# A minibinder against an Alkalibacillus DUF4367 protein

The binder covers a mixed surface on the DUF4367 domain-containing protein from Alkalibacillus: strands bearing charged and aromatic side chains, acidic loops, a hydrophobic patch and part of a charged helix. The 81-residue minibinder lays its first helix across this surface, with further contacts from its strands and a loop.

Target: MLIAAGCTNSGDYSKAEEELQNIFGDDLSIMETEGYTLIDAHVRYDSQGDQVDEARLIYSDIPRVGDLAASEEEIESKEERDRLEYLYGPYEGEEKIRVAVSYFDEVTAPYLDPNESFEVISVGEHDAYVNQTTDRIQIYIPVDDWLYEVVSSEANVSEDELLTYMEMVVN

Starting binder: MELTRKELRAIKFFLKQASYNNPFEDITSPQIYDMNINGKDYELTVYRDDDDIFLDVTVDGITHKYKIILSDGGFRLEKVQ

A model of the two together, with the target as the first chain:
Amino acid sequence: MLIAAGCTNSGDYSKAEEELQNIFGDDLSIMETEGYTLIDAHVRYDSQGDQVDEARLIYSDIPRVGDLAASEEEIESKEERDRLEYLYGPYEGEEKIRVAVSYFDEVTAPYLDPNESFEVISVGEHDAYVNQTTDRIQIYIPVDDWLYEVVSSEANVSEDELLTYMEMVVN
Amino acid sequence: MELTRKELRAIKFFLKQASYNNPFEDITSPQIYDMNINGKDYELTVYRDDDDIFLDVTVDGITHKYKIILSDGGFRLEKVQ
């Protein structure tokens, strides 16, 4: 019986990781940091509906995943309504950290930081564009043809912890 | 007749950035933005009509109309005509 495999063995997101790597490249990895558990991995399709344009990884501050957050019917309805496909979960839990990966090219690049207001910090070999307000931390990291975005609140995790995590993800 | 995938990607990304300071659900009057994509000028108009939020993209004298559909953690653009 395989009842515990999805709950105890790193949430068993290895298949979702493989699917994302097939789309976004072999260097993408799904990682859990101390105190944060992956509860949702999904891809979103573009306006034409035939190409993935974004993947999302949602983390919660629970020690391990529990029940699915919705019924199969509700999940299918949301996939159709929002043009997305779940690869893992969605499991119950409050979103605390969101990682998104999307296309990044010459037509999007000018709009990453158009007001030149983000703080730019080195993360390994990459530039991290950090926007921190009282309530939230947002980090953009361009890597080749992809853009990573990490969003959290300052109450959940420090900027330094997020940057350390992102160094492991993008390297 | 239709905007390309690249154009829509750039427009969606621009609107995402604009929405951090001016959320779509808070719009009370038309919001007008200008973009340049590969040397062409685009005018974006985001506006509310009843409960719906729309986007008009004007380029080369042609206006493309989209509905902005809010979703959990984002939005998507749906072509209207």

All structures and binding outcomes here are computed, not measured. Each mutant is made from the best binder so far, the incumbent, and compared with it. Only improvements are carried forward.

## Leu77 to Phe

In summary, Leu77 to Phe is predicted to be neutral. This fifth-strand position hydrogen-bonds to target Ser47 through its backbone, which works with either side chain.

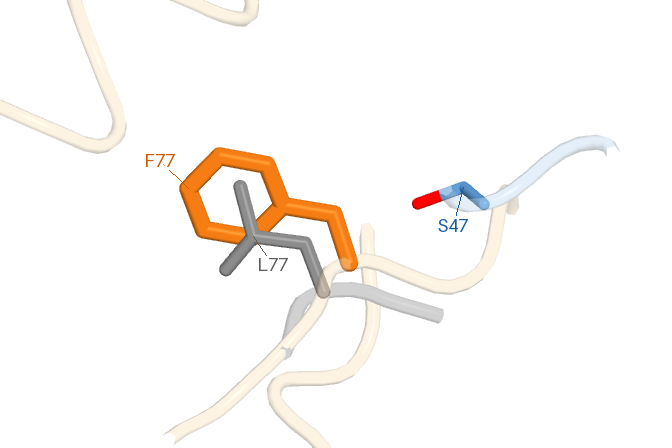
Leu77 to Phe beside target Ser47, with the old side chain gray, the new one orange and target residues blue. The close-ups each come from a single predicted structure, whose polar contacts are dashed; the discussion ignores those that don't recur across predictions.

## Arg5 to Gln

Modelling Arg5 to Gln suggests poorer binding. From the binder's helix, arginine forms salt bridges with target Asp46 and Asp50 and hydrogen-bonds to Gln48 and Gln51. Glutamine only grazes that loop, probably lacking both the reach and the charge.

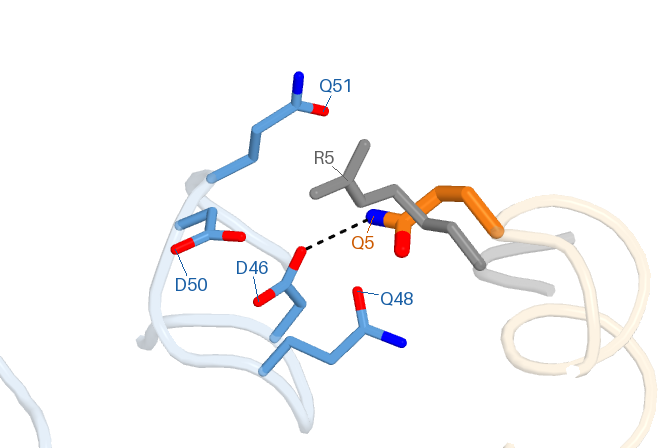
Arg5 to Gln, with target Asp46, Gln48, Asp50 and Gln51.

## Lys16 to His

Between the incumbent and the Lys16 to His mutant, neither is predicted to bind better. This helix position trades a salt bridge with target Glu149 for a hydrogen bond and packing against the same residue, apparently a fair exchange.

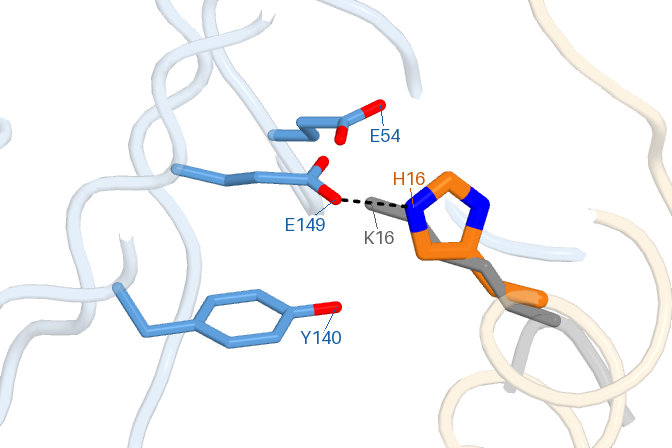
Lys16 to His, with target Glu54, Tyr140 and Glu149.

## Gln17 to Glu

The Gln17 to Glu mutant loses a great deal of predicted affinity. The helix glutamine hydrogen-bonds to target Tyr140 and the Leu112 backbone. The mutant cannot be placed reliably, but a charge is plausibly costly beside these hydrophobic residues.

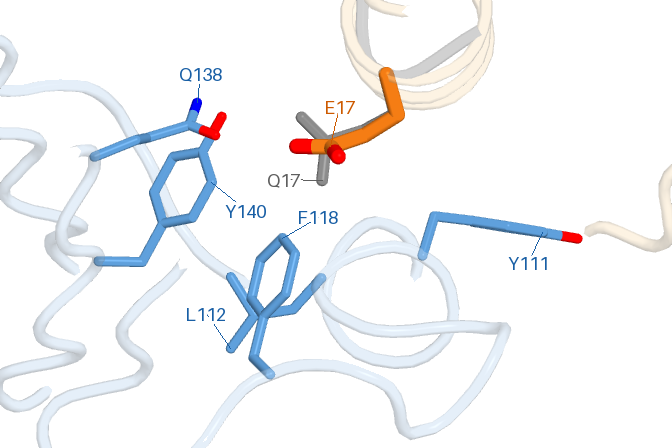
Gln17 to Glu overlaid on the incumbent's pose, near target Leu112, Phe118 and Tyr140.

## Ser71 to Thr

Carrying Ser71 to Thr, the modelled complex appears more stable, and this mutant becomes the incumbent. Either residue on the fourth strand hydrogen-bonds to target Arg44 and rests against Asp82, but binder Asp72 now adds a backbone hydrogen bond to target Asp82. The branched threonine may steady the strand and adjoining loop.

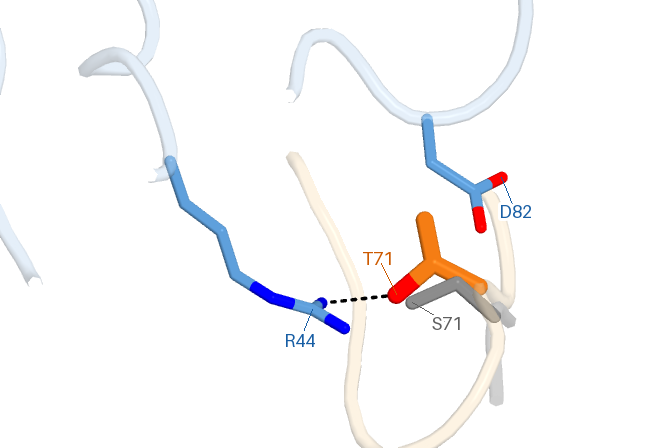
Ser71 to Thr, with target Arg44 and Asp82.

## Lys16 to Met

Lys16 to Met amounts to a predicted setback. The salt bridge to target Glu149 disappears, and methionine merely brushes Tyr140. Since histidine is tolerated, the requirement seems to be a polar partner for that glutamate.

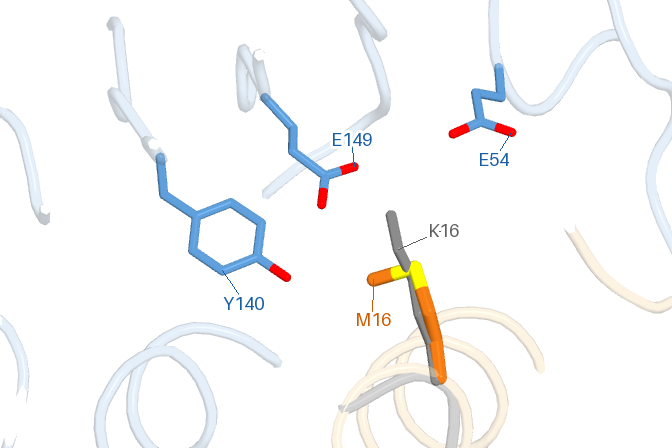
Lys16 to Met, with target Tyr140 and Glu149.

## Gln17 to Met

Modelling Gln17 to Met suggests essentially unchanged binding. Methionine gives up glutamine's hydrogen bonds but nestles against target Leu112, Phe118 and Tyr140. Hydrophobic contact apparently compensates, so lost hydrogen bonds alone are unlikely to explain the glutamate result.

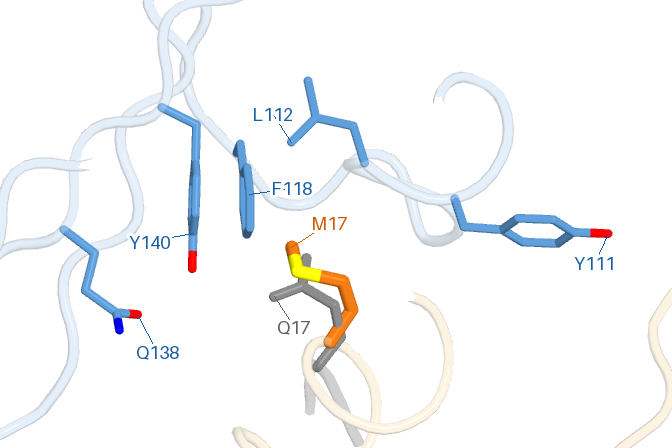
Gln17 to Met, with target Leu112, Phe118 and Tyr140.

## Met35 to Asp

Of the incumbent and the Met35 to Asp mutant, neither has the predicted edge. Aspartate keeps this first-strand contact with target Tyr111 and adds a hydrogen bond. Binder Phe13 and Gln17 lose contacts with target Leu112, perhaps cancelling the gain.

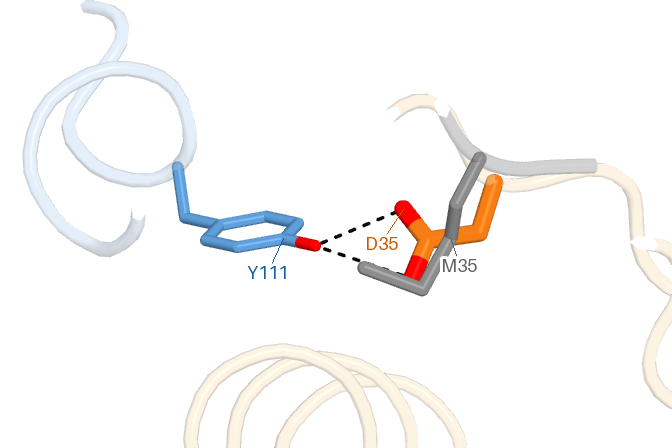
Met35 to Asp beside target Tyr111.

## Arg9 to Ile

The Arg9 to Ile mutant loses predicted affinity. This helix position still lies against target Tyr103, but its salt bridge to Asp105 is gone. Binder Lys6 picks up that aspartate and binder Arg5 shifts partners, apparently without making up the loss.

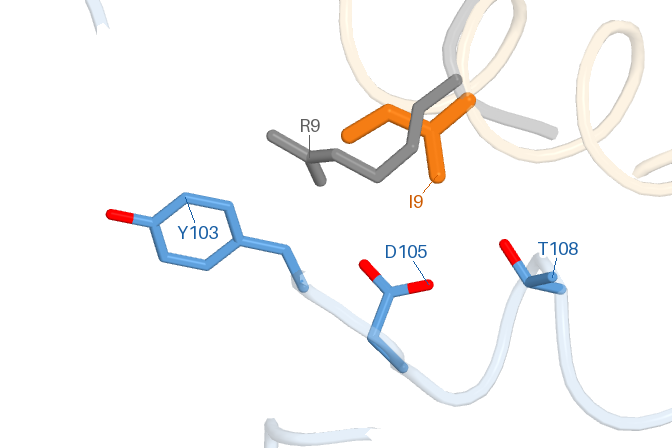
Arg9 to Ile, with target Tyr103 and Asp105.

## Arg76 to Asp

With Arg76 to Asp, the modelled complex appears less stable than the incumbent's. The fifth-strand arginine sits close to target Arg83, and aspartate turns that like-charge pair into a salt bridge. However, it gives up packing against Arg83 and a hydrogen bond to the target's Arg81 backbone, which seem to be worth more.

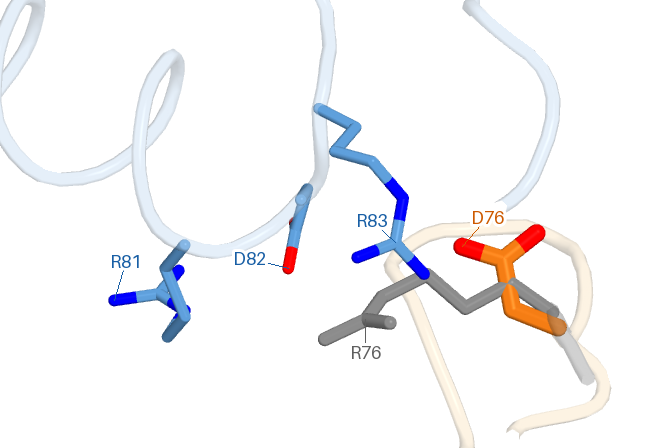
Arg76 to Asp, with target Arg81, Asp82 and Arg83.

## Arg9 to Lys

For Arg9 to Lys, the computed verdict is a setback. Lysine stays against target Tyr103 and hydrogen-bonds to its backbone, but misses the Asp105 salt bridge, as isoleucine does. Arginine's reach and shape probably matter beyond its charge.

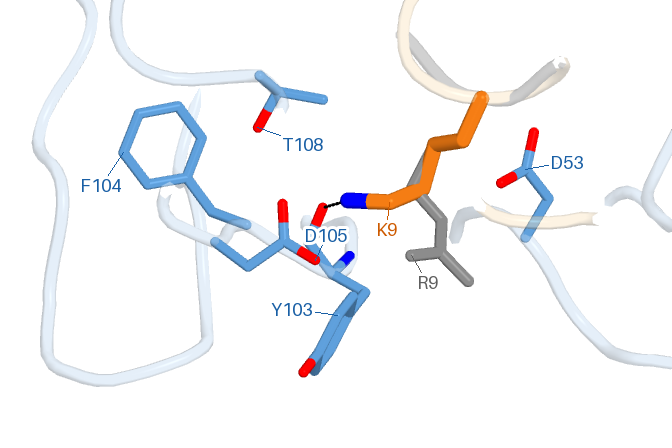
Arg9 to Lys, with target Tyr103, Phe104 and Asp105.

## Tyr20 to Glu

Modelling Tyr20 to Glu suggests far poorer binding. The helix tyrosine leans on target Arg136 and Gln138, hydrogen-bonding to them and to Glu149. The mutant has no dependable pose; removing the ring and bringing an acid near Glu149 could both contribute.

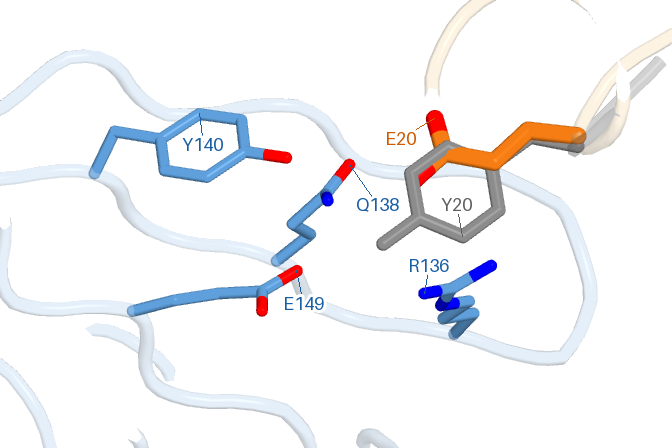
Tyr20 to Glu overlaid on the incumbent's pose, near target Arg136, Gln138 and Glu149.

## Ala10 to Gly

Of the incumbent and the Ala10 to Gly mutant, the better predicted binder is the mutant, so Gly10 is carried forward with Thr71. Alanine's contact with target Val107 nearly vanishes. Meanwhile, binder Lys6 settles against target Glu106, and binder Gln17 gains a hydrogen bond to the target's Tyr111 backbone. Glycine usually costs helix stability, but here losing the methyl may let the helix seat better.

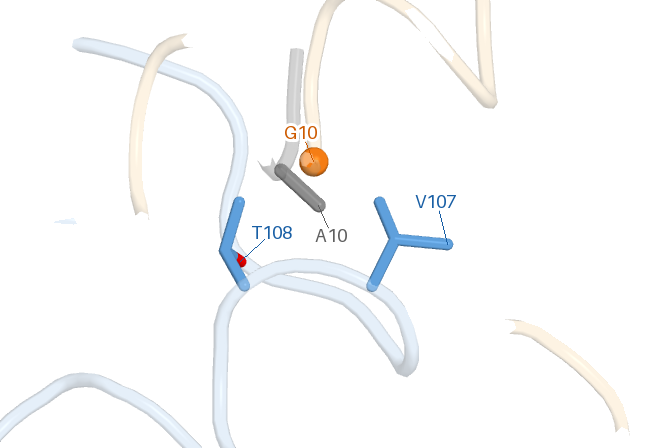
Ala10 to Gly, with target Val107 and Thr108.

## Leu77 to Arg

The Leu77 to Arg mutant suffers a large loss of predicted affinity. Leucine by now only skims target Ser47, and the mutant yields no trustworthy complex, so the contacts do not explain this. Given that phenylalanine is tolerated, a hydrophobic residue here may support the binder's own fold.

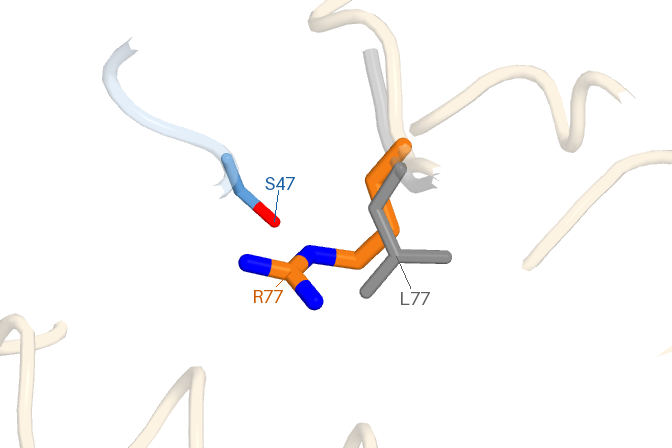
Leu77 to Arg overlaid on the incumbent's pose, beside target Ser47.

## Asn36 to Glu

Carrying Asn36 to Glu, the modelled complex appears about as stable as the incumbent's. This first-strand residue hydrogen-bonds to target Tyr111 through its backbone in both designs, presumably leaving the side chain little say.

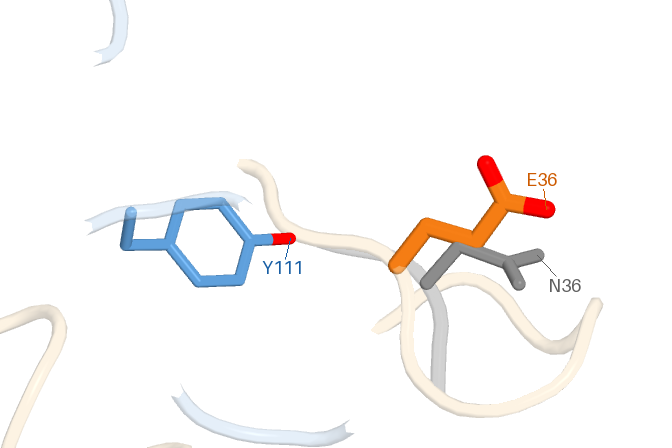
Asn36 to Glu beside target Tyr111.

## Arg5 to Tyr

In short, Arg5 to Tyr is a predicted setback. Tyrosine retains packing against target Asp46 and Gln51 and finds hydrogen bonds to Asp53 and the Val52 backbone. Like glutamine, though, it forfeits the salt bridges, suggesting that this acidic loop prefers a positive partner.

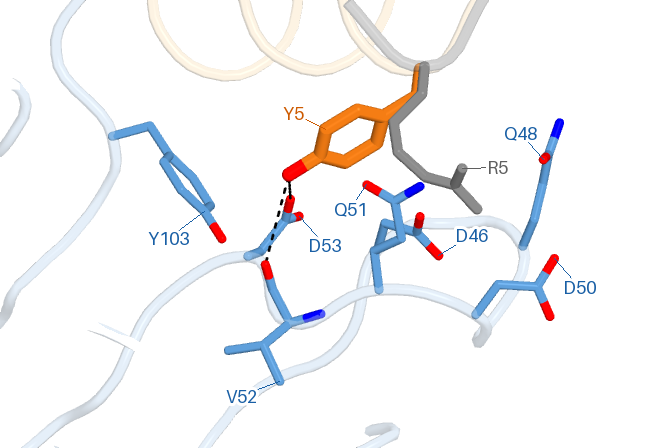
Arg5 to Tyr, with target Asp46, Asp50, Gln51, Val52 and Asp53.

## Gln17 to Asp

Modelling Gln17 to Asp points to much weaker binding. The incumbent's glutamine hydrogen-bonds to target Tyr140 and the backbones of Tyr111 and Leu112, whereas the mutant's placement is uncertain. With both acids faring badly and methionine tolerated, negative charge is the likely problem.

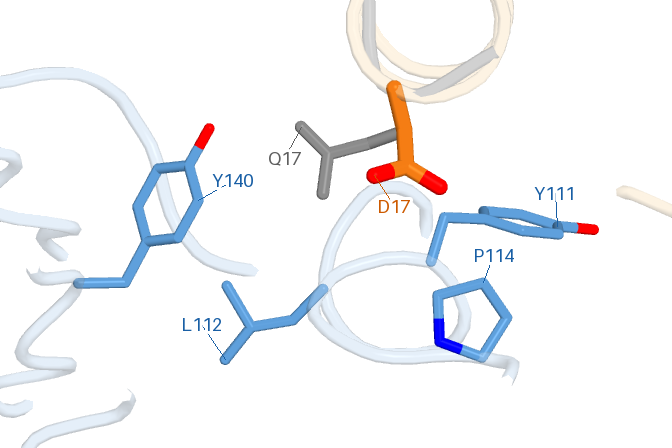
Gln17 to Asp overlaid on the incumbent's pose, near target Tyr111, Leu112 and Tyr140.

## Lys6 to Phe

Between the incumbent and the Lys6 to Phe mutant, the incumbent is predicted to bind far better. The helix lysine lies along target Glu106 and Val107, forming a salt bridge with the glutamate. Phenylalanine makes only glancing contact with target Asp105 and Val107, and its uncharged ring seems ill suited to this acidic loop.

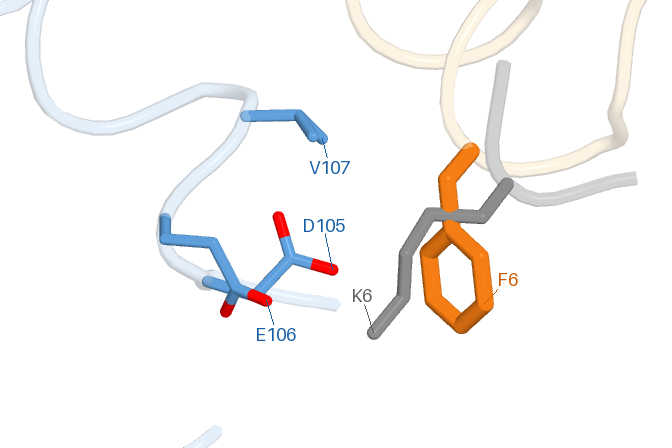
Lys6 to Phe, with target Asp105, Glu106 and Val107.

## The final design: Ser71 to Thr and Ala10 to Gly

The best design combines these two edits. It is predicted to bind far better than the starting binder, with a confidently modelled interface.

Final binder: MELTRKELRGIKFFLKQASYNNPFEDITSPQIYDMNINGKDYELTVYRDDDDIFLDVTVDGITHKYKIILTDGGFRLEKVQ

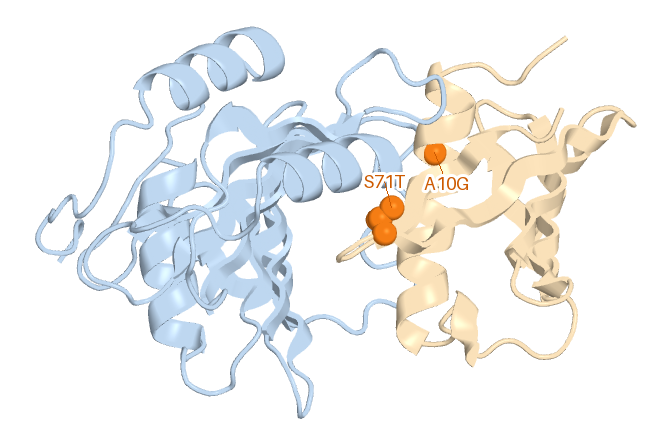
The final complex, with the target pale blue, the binder pale orange and the edited positions, Gly10 and Thr71, as orange spheres.

## What this target wants

The predictions favor a binder helix that meets the target's acids with positive side chains: Arg5 for target Asp46 and Asp50, Lys6 for target Glu106, and Arg9, rather than lysine, for target Asp105. Binder position 16 needs a polar partner for target Glu149, with lysine and histidine both serving.

On the same helix, they favor glycine over alanine at 10, uncharged glutamine or methionine at 17, and tyrosine at 20. Binder Phe13 and Phe14 cover the patch around target Tyr111, though neither is tested by an edit. On the strands, threonine is preferred at 71, arginine at 76 and a hydrophobic residue at 77, while 35 and 36 tolerate the acids tried.

The predictions argue most strongly against acids at binder positions 17 and 20, phenylalanine at 6 and arginine at 77. They also disfavor trading Arg76's packing and hydrogen bond for a salt bridge, however attractive the opposite charges look.